The target is the RNA-binding protein Hfq from Alphaproteobacteria: MDSHNVQDVFLSHLHTKRTPVTVFLMNGIRLLGTIDSFDKFSLVLRRDRHSQIVYKHTISTIVPLTVVQLFERQGSPQQGRTLSLRS

The starting antibody Fv, numbered sequentially along each chain, is: VH: QVQLQESGPGLVKPSETLSVTCTVSGGSISSELSDWGWIRQPPGKGLEWIGSIFNNVVPNYNPSLKSRVTISVDTSKNQFSLKLSSVTAADTAVYYCARGQLEDSDNPFIIEDSGFAHWGQGTLVTVSS VL: DIQMTQSPSTLSASVGDSVTITCRASQSVSNNLAWYQQKPGKAPKLLIYKVSSLQSGVPSRFSGSGSGTEFTLTISSLQPDDFATYYCQQLYGYTYTFGQGTKLEIK

Predicted complex (target, then binder):
Amino acid sequence: MDSHNVQDVFLSHLHTKRTPVTVFLMNGIRLLGTIDSFDKFSLVLRRDRHSQIVYKHTISTIVPLTVVQLFERQGSPQQGRTLSLRS
Amino acid sequence: QVQLQESGPGLVKPSETLSVTCTVSGGSISSELSDWGWIRQPPGKGLEWIGSIFNNVVPNYNPSLKSRVTISVDTSKNQFSLKLSSVTAADTAVYYCARGQLEDSDNPFIIEDSGFAHWGQGTLVTVSS
Amino acid sequence: DIQMTQSPSTLSASVGDSVTITCRASQSVSNNLAWYQQKPGKAPKLLIYKVSSLQSGVPSRFSGSGSGTEFTLTISSLQPDDFATYYCQQLYGYTYTFGQGTKLEIK
């Protein structure tokens, strides 16, 4: 029996590492935050002092900021930082 | 300041693949939240958005070109590239790379591209025998 | 796909005039609309974002208004430097679309 669940492995990794993510919704909206918690049907995003539930069926893709970064070495410097759009 | 510069072949034969590269300096593609876009302009005509890549991972393409377009990022060189396959004379244009300006919205989680604020100088690519 | 239609295609005006360029979307783009100026041989320059917000360094004689499907760029008291081609662009959702452009010519 294959117990592997790609979604749960991916989400658990992002949650545990507190990796900032961009969540793309099916309607084109982009949400920026960290995954605070998740279950079978939903996840909770956190940004600064705000939290928002997002239902998984509304999600197109979830993109980690630093692991785009699928090539990055262990110890990525992005953990725990405040999310900012200023360049 | 962020600066963008296109480099390309100048001339491409019909049916081949057009390839243009944008080199970014004064900023980092891998660490900045931005749309990195390709826009073209045939001589004497208007602007056409080809596609963008967000956070060097998520490409979005103009539906009219989607079957022929690939946008990719080389983080080690701080470059992003456009490949357009099966070109014809209609693909002759000045090709621009550009960086999008992201803004927060009223919703504290939503981020939006509000416009392309930084542009390269453009490079002409001619499709001819 | 969202189509953007600009009008007029060409506009003749004199220094000191005020002009208005209109951009219409085939469906609502909310407030996700930008305006660009382009001079021959140069890359476009972002003038206005989010319908009415002036980009840094853009003179206050440029203004934008509208919402949903209909948007305007107004240039009051035209200067010689303002004769150029202007483009709107919608940035709603996953795909972005430019209008066809409006060429502003000196009369």
């Amino acid at each position: 029996m294959d117990s592997h669940n790609v979604q749960d492995v991916f989400l658990s990794h992002l949650h545990t590492k507190r990796t900032p993510v961009t969540v793309f919704l099916m309607n084109g909206i982009r949400l920026l935050g960290t995954i605070d918690s998740f279950d079978k049907f939903s996840l909770v995003l956190r940004r600064d002092r705000h939290s928002q539930i997002v239902y998984k069926h509304t999600i197109s893709t979830i993109v980690p900021l630093t692991v785009v970064q699928l090539f990055e070495r262990q110890g990525s410097p992005q953990q725990g930082r405040t999310l900012s759009l200023r360049s | 300041q962020v600066q963008l510069q296109e480099s390309g072949p100048g001339l491409v034969k019909p049916s081949e693949t057009l390839s243009v590269t944008c080199t970014v300096s004064g900023g980092s593609i891998s660490s900045e939240l931005s749309d990195w876009g390709w826009i073209r302009q045939p001589p004497g005509k208007g602007l056409e958005w080809i596609g963008s890549i967000f956070n060097n991972v998520v490409p979005n393409y103009n539906p009219s070109l989607k079957s022929r377009v690939t946008i990719s990022v080389d983080t080690s060189k701080n470059q992003f590239s456009l490949k357009l396959s099966s070109v014809t004379a209609a693909d002759t244009a000045v090709y621009y790379c550009a960086r999008g300006q992201l803004e927060d919205s009223d919703n504290p989680f939503i981020i939006e591209d509000s416009g392309f604020a930084h542009w390269g100088q453009g490079t002409l690519v001619t499709v001819s025998s | 796909d969202i189509q953007m239609t600009q009008s007029p295609s060409t506009l003749s005006a004199s220094v000191g005039d005020s002009v208005t360029i209109t951009c219409r979307a085939s469906q609502s783009v909310s407030n996700n609309l930008a305006w660009y100026q382009q001079k021959p041989g140069k890359a476009p320059k972002l003038l206005i974002y989010k319908v009415s917000s002036l980009q840094s360094g853009v003179p206050s004689r440029f203004s934008g208004s509208g919402s949903g499907t209909e948007f305007t760029l107004t240039i009051s008291s035209l200067q010689p430097d303002d004769f150029a081609t202007y483009y709107c662009q919608q940035l709603y959702g996953y795909t972005y679309t430019f209008g066809q452009g409006t060429k502003l010519e000196i009369k």

All structures and binding changes here are computed predictions, not lab measurements.

## Candidate 1

In this binder, heavy-chain N to P at position 107 and I to V at 110, with light-chain Y to L at 94 and Y to I at 96, reduce predicted binding. Light-chain L94 still touches target G28 but lacks the hydroxyl to keep tyrosine's hydrogen bond to the target L25 backbone. The binder shifts, and heavy-chain P108 lets go of target R47 and H50. Either loss could contribute, and the starting design stays.

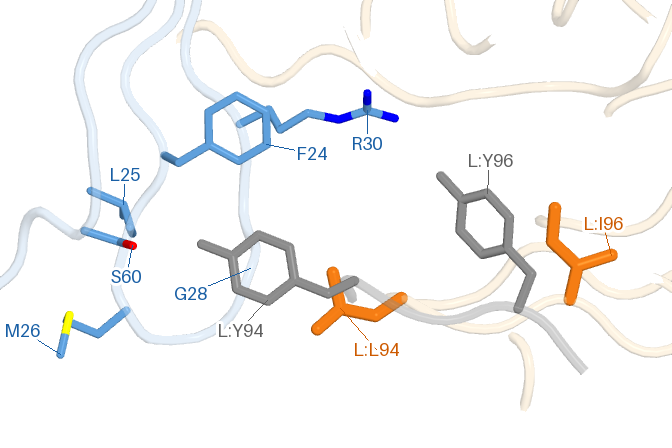
Light-chain Y to L at 94 and Y to I at 96 near target L25, G28 and R30, with old side chains gray, new ones orange and target residues blue. Throughout, dashed lines are the polar contacts of just the one model drawn; a bond that most other predictions lack is treated as absent in the text.

## Candidate 2

If you make heavy-chain R to Q at position 99, predicted binding stays about where it was. Neither side chain holds a steady target contact, which may explain the indifference. The mutation is not kept.

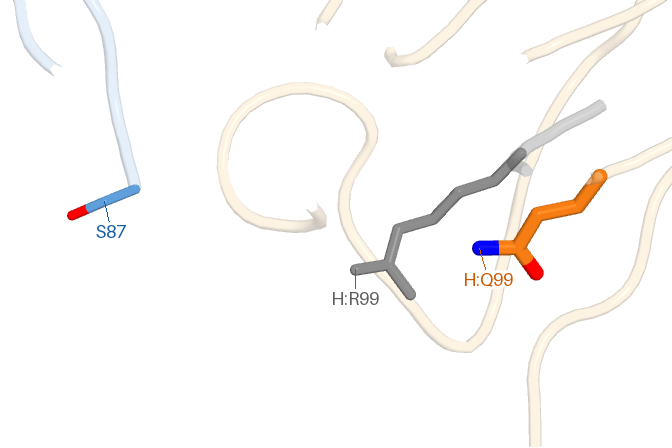
Heavy-chain R to Q at 99, with target S87.

## Candidate 3

This variant adds heavy-chain D to S at position 35, F to K at 54, D to V at 104 and D to N at 113 to the starting design. It is predicted to be much the weaker binder and is dropped. The mutations remove the acids that paired with target R30 and R47, and put a charge where a ring lay against target T22, F24 and R30. No reliable placement emerges, so the new contacts are unknown.

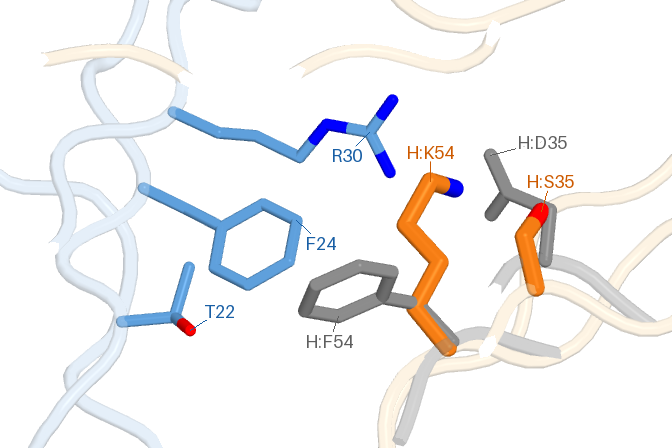
Heavy-chain F to K at 54 and D to S at 35, overlaid on the earlier pose beside target T22, F24 and R30.

## Candidate 4

Predicted affinity after heavy-chain L to D at position 33, E to H at 103, I to L at 111 and D to Y at 113 is sharply reduced. Again the complex cannot be modelled with confidence, and the starting design stays. Heavy-chain L33 sat among target L32, L65 and L85, a greasy patch likely to disfavor aspartate. Reshaping heavy-chain I111, which lay against target R30 and L32, may also hurt.

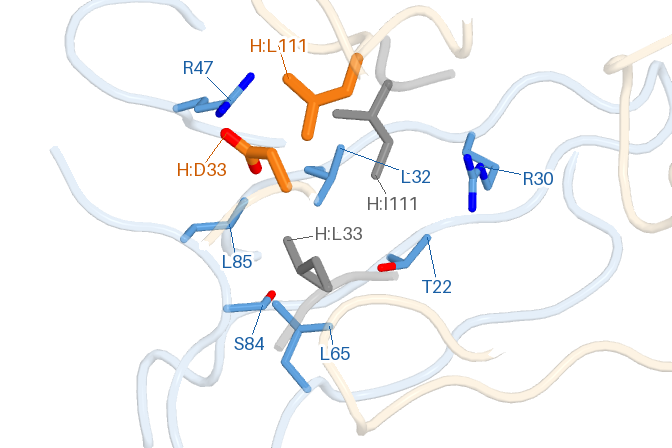
Heavy-chain I to L at 111 and L to D at 33, near target R30, L32, L65 and L85.

## Candidate 5

Once heavy-chain S to M at position 31 is introduced, the predicted interaction is essentially unaltered. Serine had no lasting contact and methionine only grazes target T66, probably too little to matter. It is not carried forward.

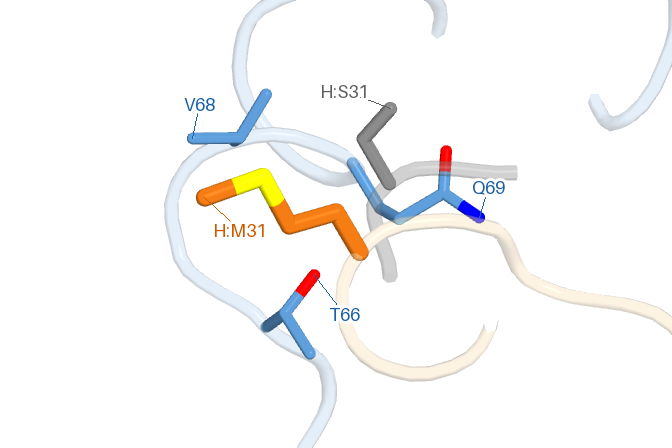
Heavy-chain S to M at 31, with target T66, V68 and Q69.

## Candidate 6

Heavy-chain F to Y at position 54, L to W at 102, D to V at 104 and P to Q at 108 together reduce predicted binding. The new Y54 and Q108 hydrogen-bond to target T22 and H50 respectively, and W102 rests on target F24 and R30. However, the binder moves, and the salt bridges from heavy-chain D104 to target R47 and heavy-chain D35 to target R30 both disappear. The losses apparently outweigh the gains, so the starting design stands.

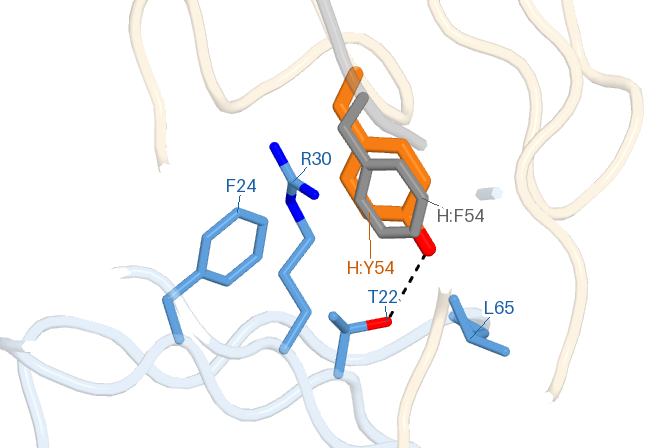
Heavy-chain F to Y at 54, among target T22, F24, R30 and L65.

## Candidate 7

If you make heavy-chain V to K at position 58, predicted binding goes up. Valine reached only target F24, while lysine's long hydrocarbon stem also lies along target T61 and V63. The pose adjusts, adding hydrogen bonds from light-chain Y94 to the target I29 backbone and from light-chain Y96 to target R30. With no salt bridge from the lysine, reach seems a likelier explanation than charge. This becomes the best design so far.

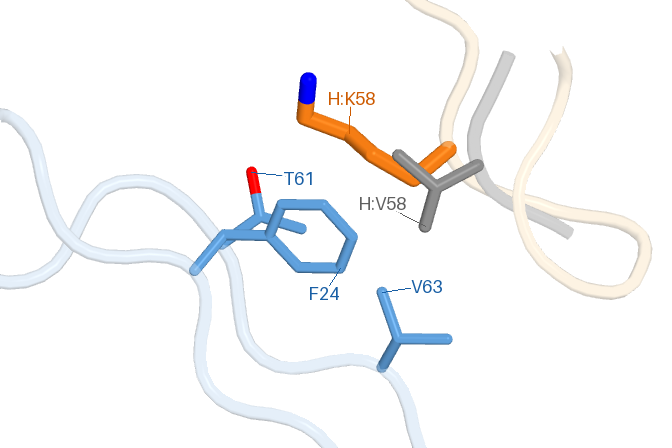
Heavy-chain V to K at 58, with target F24, T61 and V63.

## Candidate 8

Built from the best design so far, the variant with heavy-chain S to A at position 30, D to W at 35 and L to Y at 102 is the weaker predicted binder. Bulky W35 gives up the salt bridge to target R30, and both it and Y102 merely brush that arginine. The binder shifts, also separating heavy-chain D104 from target R47. Crowding near the arginine is one possible cause. None of these mutations is kept.

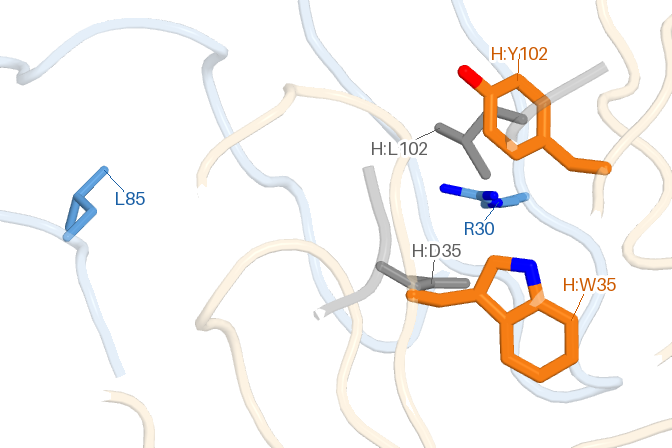
Heavy-chain L to Y at 102 and D to W at 35, with target R30 and L85.

## Candidate 9

Predicted affinity after heavy-chain D to P at position 113 is about unchanged. Proline rests against target R30, which aspartate only skimmed, but that brings no clear benefit here. The best design so far remains candidate 7.

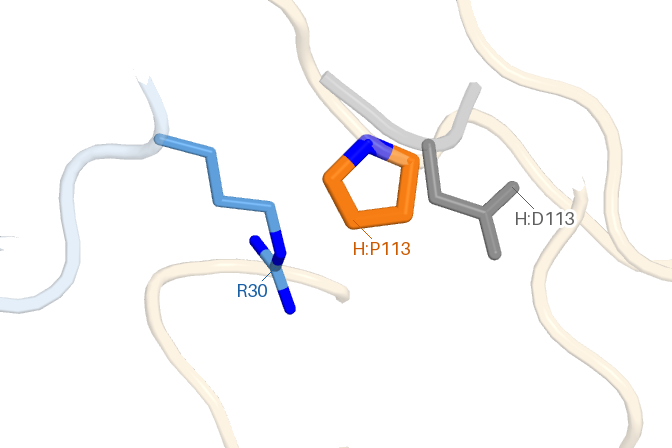
Heavy-chain D to P at 113, beside target R30.

## Candidate 10

Once heavy-chain F to Y at position 54 and F to W at 109 are introduced with light-chain Y to V at 94 and Y to Q at 96, the predicted interaction weakens greatly. Heavy-chain W109 keeps the backbone hydrogen bond to target L32 but loses touch with target L31, L45 and R46, suggesting that the larger ring fits poorly. The light-chain replacements also forfeit hydrogen bonds to target L25, I29 and R30. Blame cannot be divided among them, and candidate 7 stays.

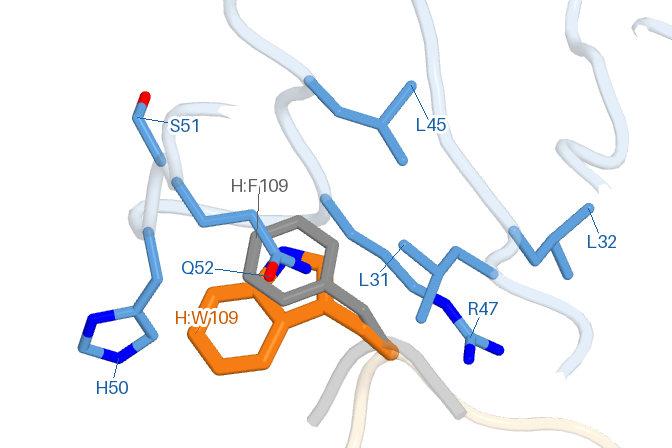
Heavy-chain F to W at 109, among target L31, L32, L45, R47, H50 and Q52.

## Candidate 11

In this binder, heavy-chain S to A at position 31, N to P at 56 and L to Y at 102, with light-chain V to A at 51, boost predicted binding. Only heavy-chain 102 contacts the target: leucine touched target L85, whereas tyrosine lies against target R30 and hydrogen-bonds to it. Light-chain G93 and Y94 also engage that arginine, while its salt bridge with heavy-chain D35 is lost.

The tyrosine is a plausible contributor, though it is not isolated, and it made no such bond alongside W35 in candidate 8. All four mutations join the best design so far.

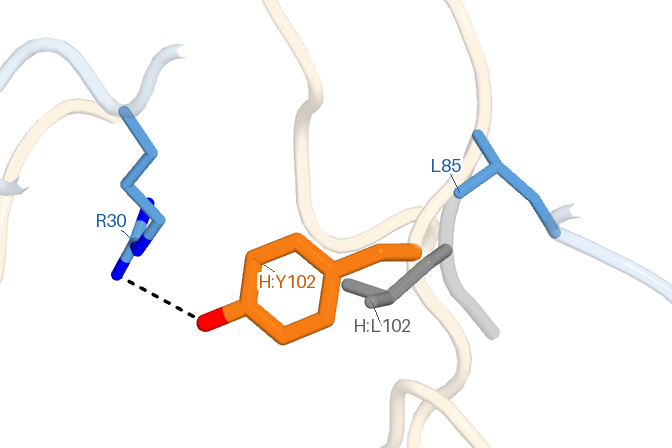
Heavy-chain L to Y at 102, with target R30 and L85.

## Candidate 12

If you make heavy-chain F to S at position 109, predicted binding goes down steeply, leaving no trustworthy pose. The phenylalanine nestled among target L31, L45, R46, R47, H50, S51 and Q52, a site that small, polar serine presumably cannot fill. As the only mutation, it marks this ring as an anchor. Candidate 11 stays.

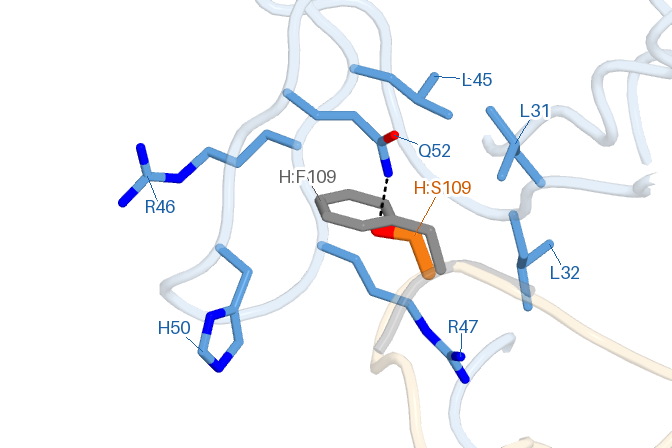
Heavy-chain F to S at 109, surrounded by target L31, L45, R46, R47, H50 and Q52.

## Candidate 13

Adding heavy-chain S to T at position 30 and D to P at 113, plus light-chain N to S at 31, to the best design so far gives a stronger predicted binder. Heavy-chain T30 gains a backbone hydrogen bond to target R81, and heavy-chain P113 settles against target R30. Light-chain 31 has no steady contact before or after. The proline was neutral alone in candidate 9, so the gain may depend on its new surroundings or on the other mutations. All three are kept.

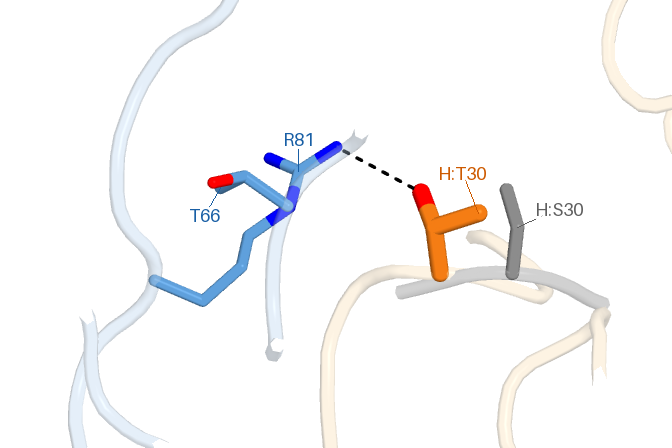
Heavy-chain S to T at 30, with target T66 and R81.

## Candidate 14

Predicted affinity after heavy-chain E to T at position 112 is effectively unchanged. Neither residue engages the target, so the lost charge seems unimportant. Candidate 13 remains the best design so far.

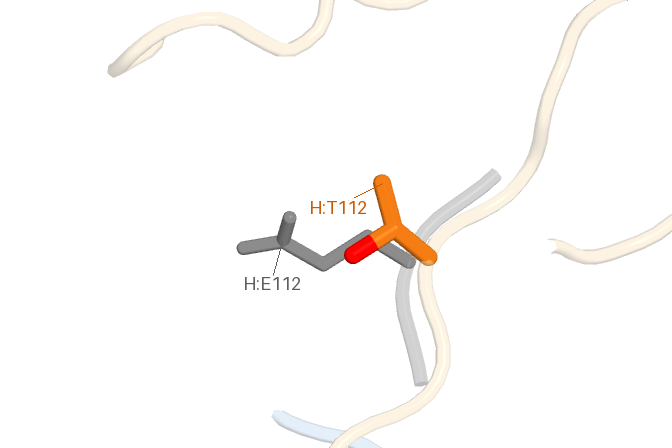
Heavy-chain E to T at 112, with no target residue close enough to draw.

## Candidate 15

Once heavy-chain T to S at position 30, Y to L at 102 and P to G at 113 are introduced, the predicted interaction weakens markedly. Serine preserves the backbone bond to target R81, but target R30 loses its contacts with heavy-chain 102 and 113 and light-chain G93. Glycine may also loosen the loop. The salt bridge from heavy-chain D35 returns, apparently without compensating, and the variant is dropped.

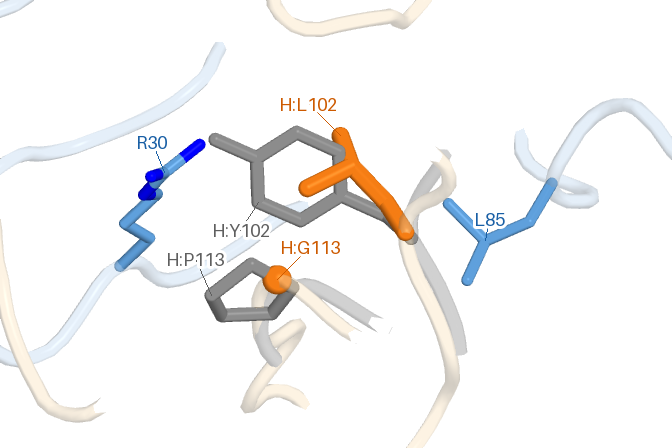
Heavy-chain Y to L at 102 and P to G at 113, with target R30 and L85.

## What this target wants

The best overall is candidate 13, predicted to bind far better than the start: VH: QVQLQESGPGLVKPSETLSVTCTVSGGSITAELSDWGWIRQPPGKGLEWIGSIFNPVKPNYNPSLKSRVTISVDTSKNQFSLKLSSVTAADTAVYYCARGQYEDSDNPFIIEPSGFAHWGQGTLVTVSS VL: DIQMTQSPSTLSASVGDSVTITCRASQSVSSNLAWYQQKPGKAPKLLIYKASSLQSGVPSRFSGSGSGTEFTLTISSLQPDDFATYYCQQLYGYTYTFGQGTKLEIK

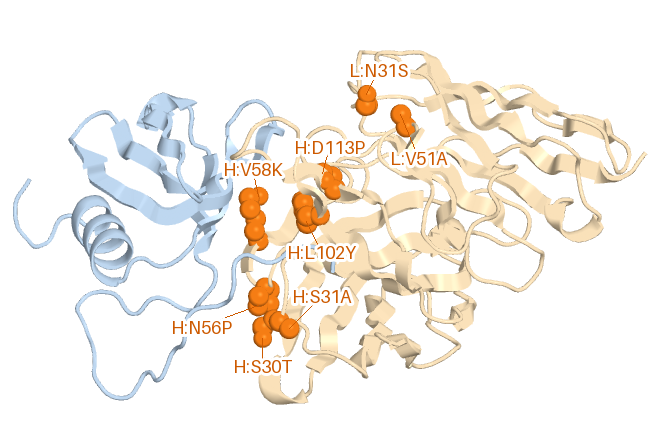
The final complex, with the target pale blue, the binder pale orange and side chains that differ from the start as orange spheres.

The predictions favor phenylalanine at heavy-chain 109, with its backbone and that of heavy-chain I111 hydrogen-bonded to the target strand at L32 and R30. They also favor a long side chain, here lysine, at heavy-chain 58, spanning target F24, T61 and V63. These side-chain preferences at 109 and 58 have single mutations behind them.

The rest is inferred from combined mutations and contacts. Target R30 appears to prefer being enclosed by heavy-chain Y102 and P113 and light-chain G93, Y94 and Y96, even at the cost of its salt bridge. The best design also keeps hydrophobic heavy-chain L33 and F54 on the target's nonpolar patches, and acidic heavy-chain D104 and E103 opposite target R47 and R86.

The predictions argue against serine at heavy-chain 109 and, less certainly, against tryptophan at heavy-chain 109 or 35, charges at heavy-chain 33 or 54, removing the heavy-chain D104 acid, or replacing light-chain Y94 and Y96.